# Reading a minibinder interface on an HK97 gp10 family protein

The target is an HK97 gp10 family phage protein from Halorubrum, possibly a single domain of it: MMTSLPNFEADAPEALLNELEDYAREEIAAQVQSHAHEILRQYGQRNDYDVEPIIEAGETDVSRRGDRVVVRFGWPEPAIYFERGTVEHVVEAKSADVLSFIWEDPPEWVREEFEPEGDGYRVFLPKVEVAGLPESRFIRDTLNWLHAEFR

The starting design is an 80-residue minibinder with two strands and two helices: NNPITIRSEDDSGILVVEIPVDHEELAEAMKRYIERLKRRIEEAKGDGEKVRKLERQLRRAERFYNRMVELIREAKEKNQ

Predicted starting complex, target first:
């Protein structure tokens, strides 16, 4: 037979954790996602990139860890390349005379010069200039915004 | 200091917000956040859509804060 009384002190921390977890899941996560994704959408519009797959791939987890509630936001690859940007560079054939690859949706001069293969055109070029991506800072700027929000 | 830890993990595309359950620290942080929301509402006067969004955020923050203060008070009264 159990005759112990309820421990209100223990119940209060558990009730607070429940309330905090609900608030984090319903409000904090939504605000962080909204802010980060707005930065990405503006970036996509400026640079003519479709960022919706990055947004859709984002994951959010709310969990408890000891004396805290932890909200994790993760955007898998290729998100980090959009966050940091990439440098413009040239890829050159090393041991062969030319690079050989299939270019899906190539420009008109490629379609005129090379043959269709698979879902695109088989190209042979001694080098290819790969455009860089400007950085979006969607994670870093969201981090800075959050610091300001809870200061 | 700041009871809410916000960090990113370099080279990973991860952002983490850690919110401690130290009642006094959290209550103070939420109080500051609520006052900031009130200032932003005043500054946004004339932009009805922005004001409505901020007012929803304020109501949710105040509801949580009031509940937290109530729970802290009940715990302190039981300890005394």
């Amino acid at each position: 037979m159990m005759t112990s009384l309820p421990n209100f002190e223990a119940d209060a921390p558990e009730a607070l954790l429940n309330e905090l977890e609900d608030y984090a899941r319903e409000e904090i996560a939504a605000q962080v996602q909204s802010h980060a994704h707005e930065i990405l959408r503006q970036y996509g519009q400026r640079n003519d990139y479709d960022v919706e797959p990055i947004i859709e791939a984002g994951e959010t987890d709310v969990s408890r860890r000891g004396d805290r509630v932890v909200v994790r936001f993760g955007w898998p690859e290729p998100a980090i390349y959009f966050e940091r940007g990439t440098v413009e560079h040239v890829v050159e054939a090393k041991s062969a005379d030319v690079l050989s690859f299939i270019w899906e949706d190539p420009p008109e001069w490629v379609r005129e010069e090379f043959e269709p293969e698979g879902d695109g055109y088989r190209v042979f070029l001694p080098k290819v200039e790969v455009a860089g991506l400007p950085e979006s800072r969607f994670i870093r700027d969201t981090l800075n915004w959050l610091h300001a929000e809870f200061r | 200091n700041n009871p809410i830890t916000i960090r990113s993990e370099d080279d990973s595309g991860i952002l983490v917000v850690e919110i401690p359950v130290d009642h006094e620290e959290l209550a103070e942080a939420m109080k500051r956040y609520i006052e900031r929301l009130k200032r932003r509402i005043e500054e946004a006067k004339g932009d009805g859509e922005k004001v409505r969004k901020l007012e929803r955020q304020l109501r949710r923050a105040e509801r949580f804060y009031n509940r937290m203060v109530e729970l802290i008070r009940e715990a302190k009264e039981k300890n005394q």

The binder's second strand pairs with the target's backbone along Val69, Val71 and Phe73. Its first strand lies against the target helix carrying Leu143, His147 and Phe150, while its helices cover target Leu16, Leu20 and Tyr23.

All structures and binding effects here are computed, and none has been measured. Each trial edits the working design, the best binder so far, and edited residues always belong to the binder.

## The helices and the paired strand

Problem: Trial 1 changes Arg40 to Tyr and Leu71 to Tyr. Arg40, in the first helix, forms a salt bridge with target Glu149, and Leu71, in the second, packs against target Ala15 and Leu16. What do aromatic rings do here?

Solution: The pair is expected to reduce affinity sharply and is discarded. Tyr71 adds contact with target Ala12, but Tyr40 only grazes Glu149. A neutral ring cannot replace the charge pair, which may explain part of the loss.

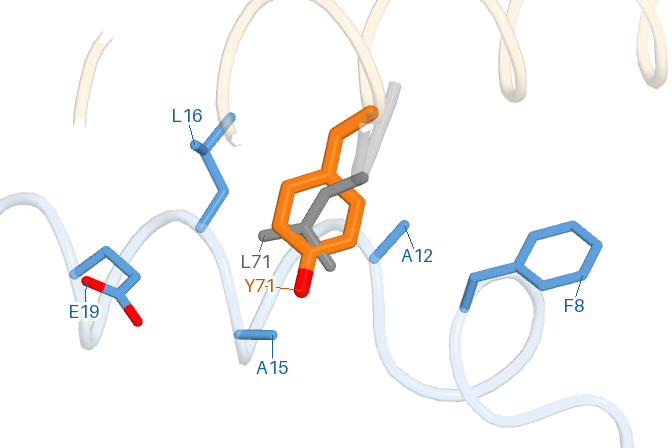
Leu71 to Tyr near target Ala12, Ala15 and Leu16, with the old side chain gray, the new one orange and target residues blue. Each close-up shows one of several predicted models, with close polar atoms joined by dashes; the description keeps to bonds found in a majority of the models.

Problem: Trial 2 makes Asp11 to Lys and Ile19 to Glu. Loop residue Asp11 pairs with target Arg84. Ile19, on the second strand, packs against target Leu20 and hydrogen-bonds to the backbone of Val69. How do the new charges fare?

Solution: They come out behind in the prediction and are dropped. Lys11 finds target Glu77, but the binder shifts, losing backbone bonds to target Val69, Phe73 and Trp75. A carboxylate probably suits the leucine-lined surroundings of position 19 poorly.

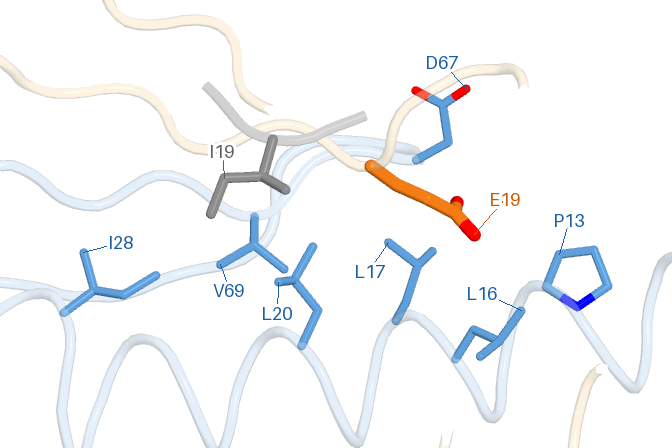
Ile19 to Glu, with target Leu17, Leu20 and Val69.

Problem: Val17 bonds to the backbone of target Val71, and first-helix Met30 rests on target Tyr23. What happens when trial 3 enlarges both, with Val17 to Ile and Met30 to Tyr?

Solution: The edits are predicted to destabilize the complex substantially, so neither stays. Ile17 keeps its bond and reaches target Phe73 and Leu146, while Tyr30 still meets Tyr23. Binder Ile6 loses its hydrogen bond to target His147. Crowding is possible, but the contacts offer no clear explanation.

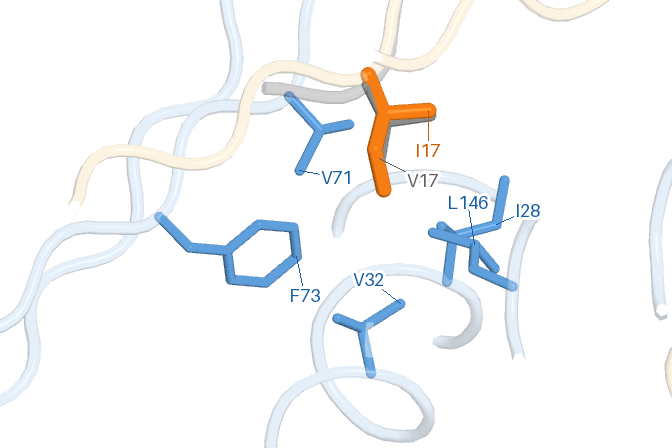
Val17 to Ile, with target Val71, Phe73 and Leu146.

## Around the first strand

Problem: Trial 4 tries Ser8 to Gln and Gln57 to Ile. Ser8, on the first strand, brushes target Ile139 and Leu143, and second-helix Gln57 grazes target Glu27 and Gln31. Do these light contacts matter?

Solution: Predicted affinity is essentially unchanged, and the working design stands. Gln8 packs against Ile139 and Ile57 against Gln31, but binder Val21 and Phe64 lose touch with target Leu16. The gains and losses may cancel.

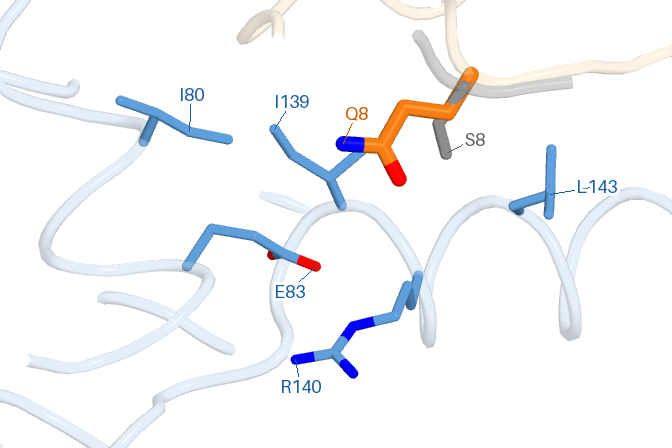
Ser8 to Gln, with target Ile139, Arg140 and Leu143.

Problem: Trial 5 combines Ser8 to Gln with Leu15 to Ala. Beside Ser8's light contacts, second-strand Leu15 bonds to the backbone of target Phe73 and packs against Phe73, Thr142 and Leu143. What follows from growing one and trimming the other?

Solution: This is expected to enhance affinity, and both edits enter the working design. Ala15 keeps the backbone bond and still touches Phe73 and Leu143. Gln8 reaches Ile139, and binder Asn2 now hydrogen-bonds to target His147 as Ile6 lets go of that bond. The smaller alanine may let the strands settle, though it is never tested without Gln8.

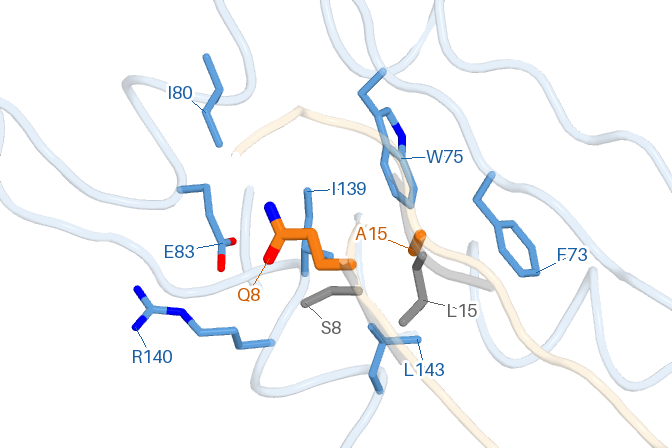
Leu15 to Ala and Ser8 to Gln, with target Phe73, Ile139 and Leu143.

Problem: Pro3, near the N-terminus, lightly touches target Phe150, and Gly13, in the loop between the strands, bonds to the backbone of target Trp75. How does trial 6 do with Pro3 to Tyr and Gly13 to Trp?

Solution: The prediction puts it behind, and it is set aside. Tyr3 packs against Phe150 and bonds to its backbone, but Trp13 loses the Trp75 bond and binder Asn2 leaves target His147. The bulky indole may not fit the loop's bound shape.

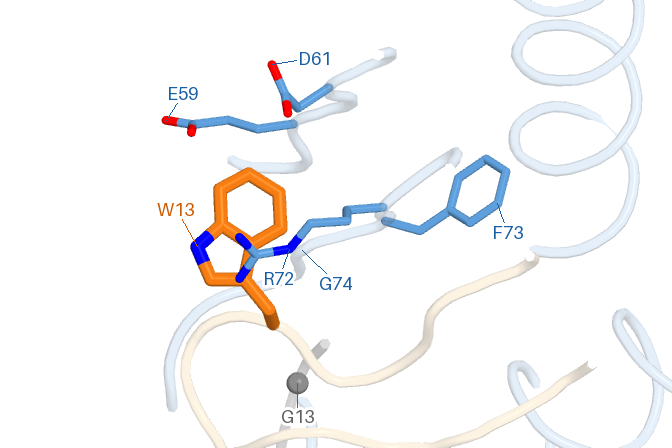
Gly13 to Trp near target Arg72, Phe73 and Gly74, with the old binder overlaid on the new pose.

## The strand pairing and its flanks

Problem: Trial 7 brings Ile19 to Asn and Arg40 to Asn. Can small amides stand in for Ile19's contacts with target Leu20 and Val69, and Arg40's salt bridge with target Glu149?

Solution: A large drop in affinity is predicted, and both are rejected. Asn40 has no stable partner, Asn19 moves to target Leu17, and backbone bonds to target Val69, Phe73 and Trp75 disappear. Losing a hydrophobic anchor and a charge pair together probably loosens the fit.

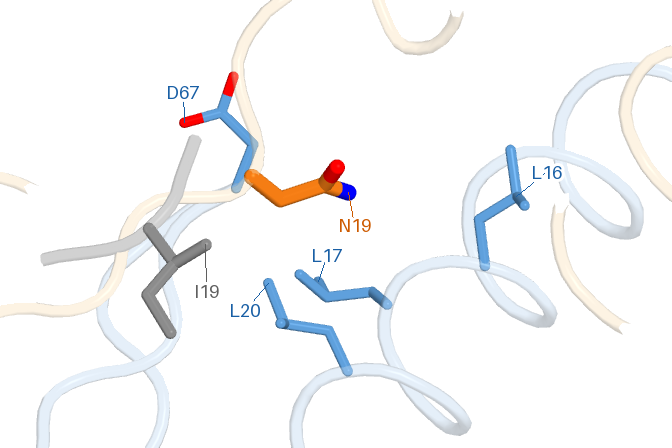
Ile19 to Asn near target Leu16, Leu17 and Leu20, with the old binder overlaid on the new pose.

Problem: Second-strand Glu18 forms a salt bridge with target Arg68 and lies against Val70, while Leu71 touches target Ala15. What comes of trial 8's Glu18 to Arg and Leu71 to Pro?

Solution: The design comes out far behind in the prediction and goes no further. Arg18 puts positive charge beside Arg68, and Pro71 makes no lasting target contact. Repulsion and proline's tendency to break helices are both plausible causes.

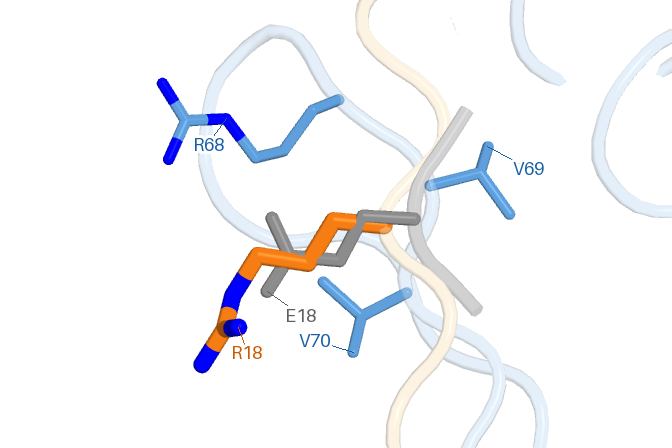
Glu18 to Arg, with target Arg68, Val69 and Val70.

Problem: Trial 9 makes Glu9 to Val and Phe64 to Trp. Loop residue Glu9 pairs with target Arg72, and second-helix Phe64 sits against target Glu19, Leu20 and Tyr23. What does more hydrophobic surface bring?

Solution: It is expected to reduce affinity greatly and is not kept. Val9 gives up the salt bridge and touches target Ile139, which binder Gln8 releases. Trp64 keeps the same neighbors, so its bulk adds no partner to offset the lost charge pair.

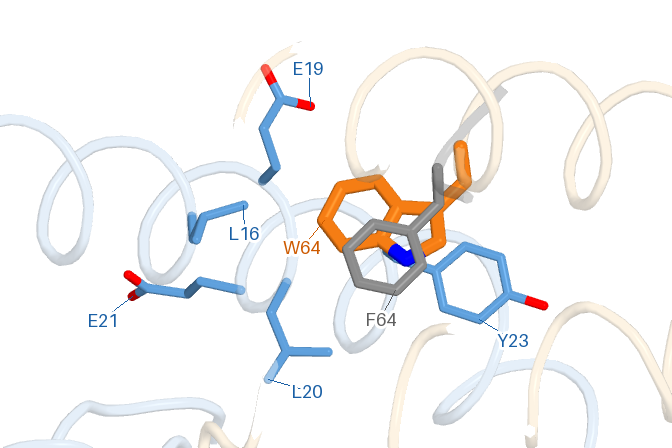
Phe64 to Trp, with target Glu19, Leu20 and Tyr23.

## The helical face and nearby loops

Problem: Trial 10 tries Pro3 to Val and Arg60 to Lys. Pro3 grazes target Phe150, and second-helix Arg60 bridges target Glu26 and Glu27. Is one positive charge equivalent to another?

Solution: The modelled complex is destabilized, and the edits are dropped. Val3 still only grazes Phe150, while Lys60 holds Glu27 alone. Arginine's broad guanidinium group probably spans neighboring acids better, though binder Asn2 also loses its bond to the backbone of target His147.

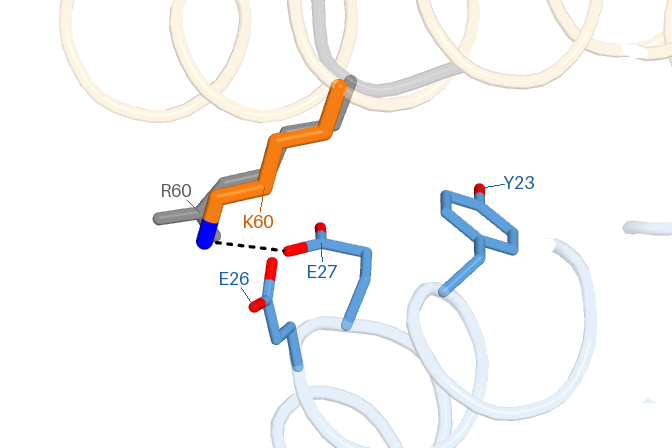
Arg60 to Lys, with target Tyr23, Glu26 and Glu27.

Problem: Gly13 bonds to target Trp75, and Met30 now touches both target Tyr23 and Phe150. Where do Gly13 to Pro and Met30 to Gln leave trial 11?

Solution: It finishes about level in the prediction, so the working design is unchanged. Pro13 keeps the backbone bond and packs against target Trp75, Glu77, Ala79 and Ile80. Gln30 hydrogen-bonds to Tyr23 but leaves Phe150. Both positions seem to tolerate residues more compact than the aromatics tried earlier.

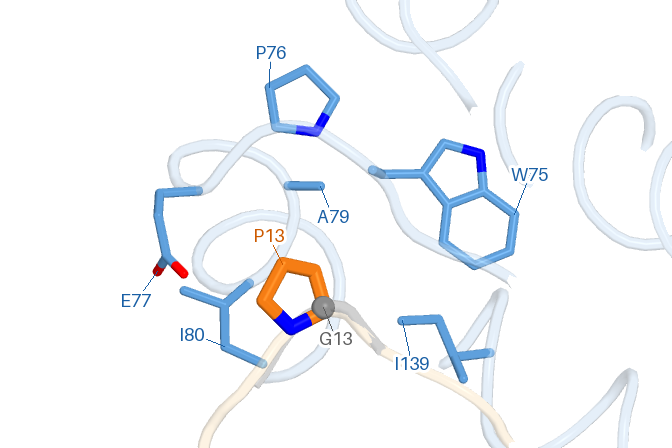
Gly13 to Pro, with target Trp75, Glu77, Ala79 and Ile80.

Problem: Trial 12 makes Arg36 to Met and Ala61 to Arg. First-helix Arg36 hydrogen-bonds to the backbone of target Glu149 and Arg151, and second-helix Ala61 brushes target Tyr23. What does relocating an arginine do?

Solution: Expected affinity falls steeply, and neither edit survives. Arg61 packs against Tyr23, but Met36 finds no steady contact and binder Asn2 leaves target His147. Methionine cannot donate arginine's hydrogen bonds, which likely weakens the hold on the target's C-terminus.

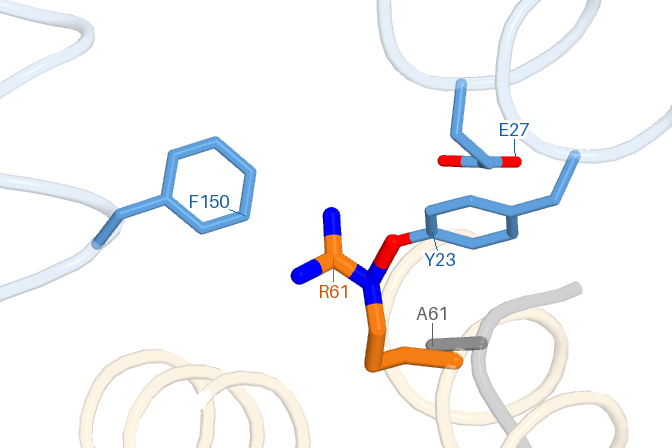
Ala61 to Arg, with target Tyr23, Glu27 and Phe150.

Problem: First-helix Leu26 rests on target Leu20, and Phe64 on target Glu19, Leu20 and Tyr23. How does this patch take trial 13's Leu26 to Met and Phe64 to Tyr?

Solution: The pair is predicted to destabilize the complex severely and is discarded. Met26 trades Leu20 for target Phe150, while Tyr64 keeps the same partners. Leu20 may need that cover, or position 64 may have no room beyond a phenyl ring, which would also fit the tryptophan result.

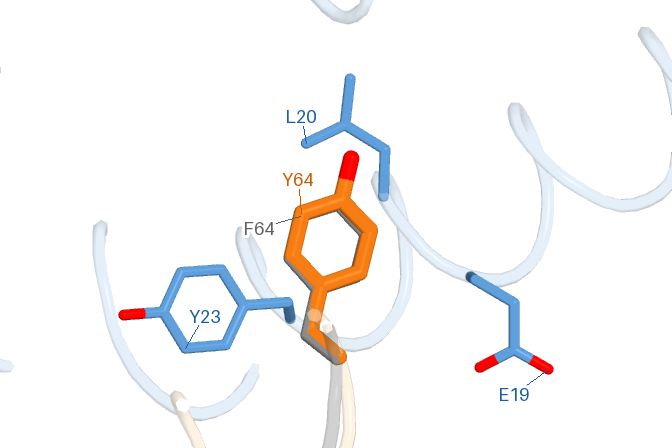
Phe64 to Tyr, with target Glu19, Leu20 and Tyr23.

## Along the second strand

Problem: Trial 14 makes Pro20 to Arg and Val21 to Gly. Pro20, ending the strand, grazes target Asp67 and Arg68. Val21, in the following loop, packs against target Leu16, Leu17 and Asp67 and bonds to Asp67's backbone. What does reshaping this corner do?

Solution: It comes out ahead in the prediction, and both edits join the working design. Arg20 packs against Arg68 despite their like charges. Gly21 sheds the packing but keeps the backbone bond, and binder His23 meets Leu16. A freer backbone may ease the turn, though neither edit is tested alone.

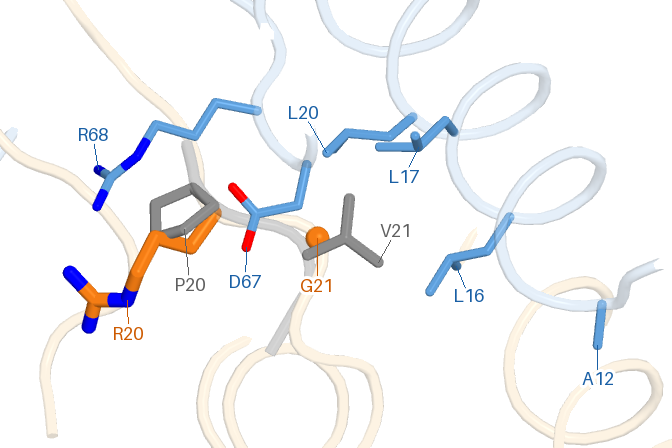
Val21 to Gly and Pro20 to Arg, with target Leu16, Leu17, Asp67 and Arg68.

Problem: Glu18 now bridges target Arg65 and Arg68 and touches Val70, while Ile19 holds target Leu20 and Val69. What if trial 15 shortens both, with Glu18 to Asp and Ile19 to Ala?

Solution: The change is expected to reduce affinity and is left behind. Asp18 reaches only Arg68, Ala19 merely brushes its neighbors, and backbone bonds to target Val69 and Asp67 vanish. The strand's end probably depends on side chains with more reach.

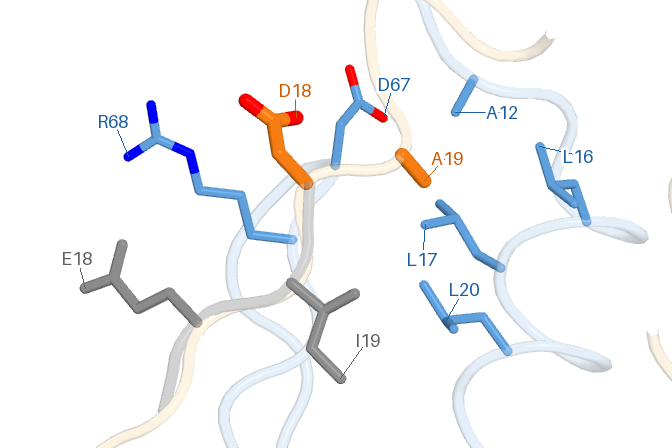
Ile19 to Ala and Glu18 to Asp near target Leu20, Asp67 and Arg68, with the old binder overlaid on the new pose.

Problem: Trial 16 tries Glu18 to Ile and Ile19 to Tyr. How does hydrophobic bulk compare with Glu18's salt bridges and Ile19's hold on target Leu20 and Val69?

Solution: The prediction places it far behind, and it is rejected. Both new residues barely reach the target, and the salt bridges and Val69 bond are gone. Isoleucine cannot pair with arginines, and tyrosine may be too large for position 19.

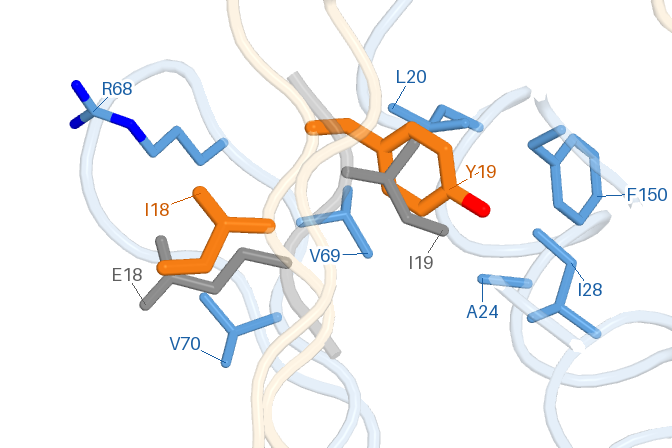
Glu18 to Ile and Ile19 to Tyr, with target Leu20, Arg68, Val69 and Val70.

Problem: Ala15 bonds to target Phe73 and touches Leu143. First-helix Tyr33 hydrogen-bonds to target Gln31 and packs against Glu149 and Phe150. What is the effect of trial 17's Ala15 to Glu and Tyr33 to Phe?

Solution: These edits are predicted to destabilize the complex and are not retained. Glu15 keeps alanine's contacts and adds target Ile139, which binder Gln8 loses. Phe33 keeps the packing but not the Gln31 bond. That missing bond and a charge among hydrophobic residues could each contribute.

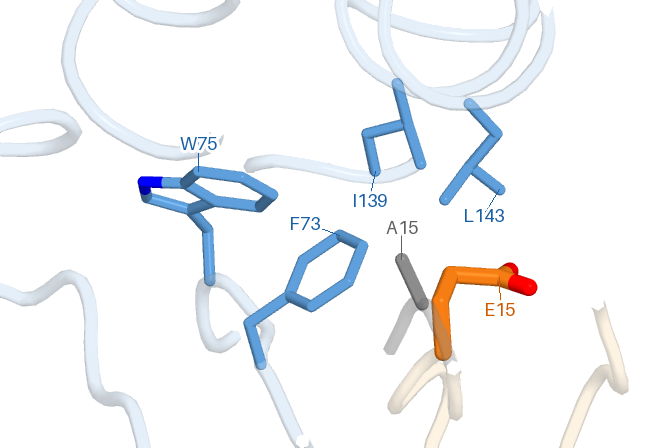
Ala15 to Glu, with target Phe73, Ile139 and Leu143.

Problem: Ile19 engages target Leu20 and Val69, and Arg20 lies against the like-charged target Arg68. How does trial 18 fare with Ile19 to Ser and Arg20 to Gln?

Solution: Lower affinity is expected, so the working design stays. Ser19 keeps both contacts and Gln20 packs against Arg68 without repulsion, but binder Gly21 loses its bond to target Asp67. Serine likely covers Leu20 less well than isoleucine does.

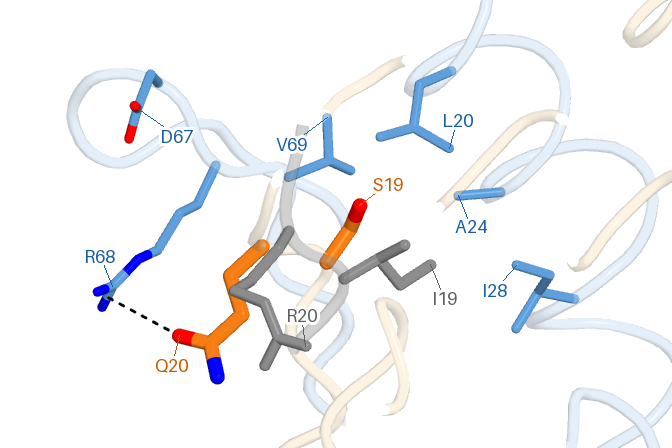
Ile19 to Ser and Arg20 to Gln, with target Leu20, Asp67, Arg68 and Val69.

## The whole interface

The best design is the one from trial 14: NNPITIRQEDDSGIAVVEIRGDHEELAEAMKRYIERLKRRIEEAKGDGEKVRKLERQLRRAERFYNRMVELIREAKEKNQ

It carries Ser8 to Gln, Leu15 to Ala, Pro20 to Arg and Val21 to Gly. It comes out far ahead of the start in the prediction, with a confidently modelled interface.

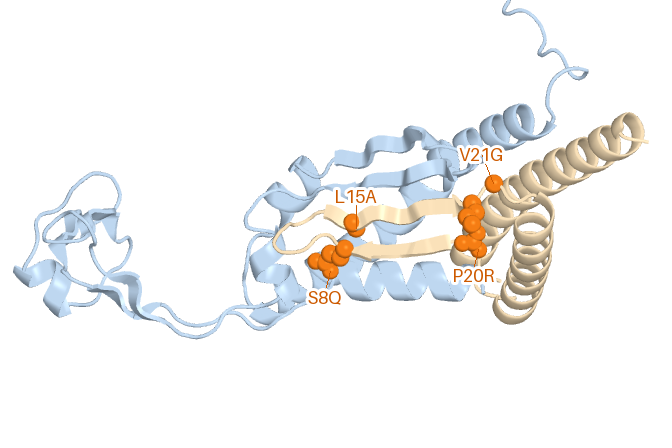
The whole final complex, with the target pale blue, the binder pale orange and side chains that differ from the start as orange spheres.

## What this target wants

Because edits come in pairs, preferences at single positions are inferences. The predictions favor unbroken backbone pairing from binder positions 13, 15, 17, 19 and 21 to target Trp75, Phe73, Val71, Val69 and Asp67. They favor a small residue at 15 alongside Gln8, a branched hydrophobic isoleucine at 19, and Arg20 with Gly21 at the turn. Binder Leu26, Phe64 and Leu71 suit the target's hydrophobic surface from Ala15 to Tyr23.

Around that core, the favored designs match charges with long side chains: binder Glu9 to target Arg72, Glu18 to Arg65 and Arg68, Arg40 to Glu149, and Arg60 to Glu26 and Glu27. Binder Asn2, Tyr33 and Arg36 supply hydrogen bonds.

The predictions argue against removing those charges, replacing Ile19, putting an acid at 15 or a proline at helical position 71, and placing larger aromatics at 13, 30 or 64. Extra contacts seem to offer little when they cost backbone pairing or a salt bridge.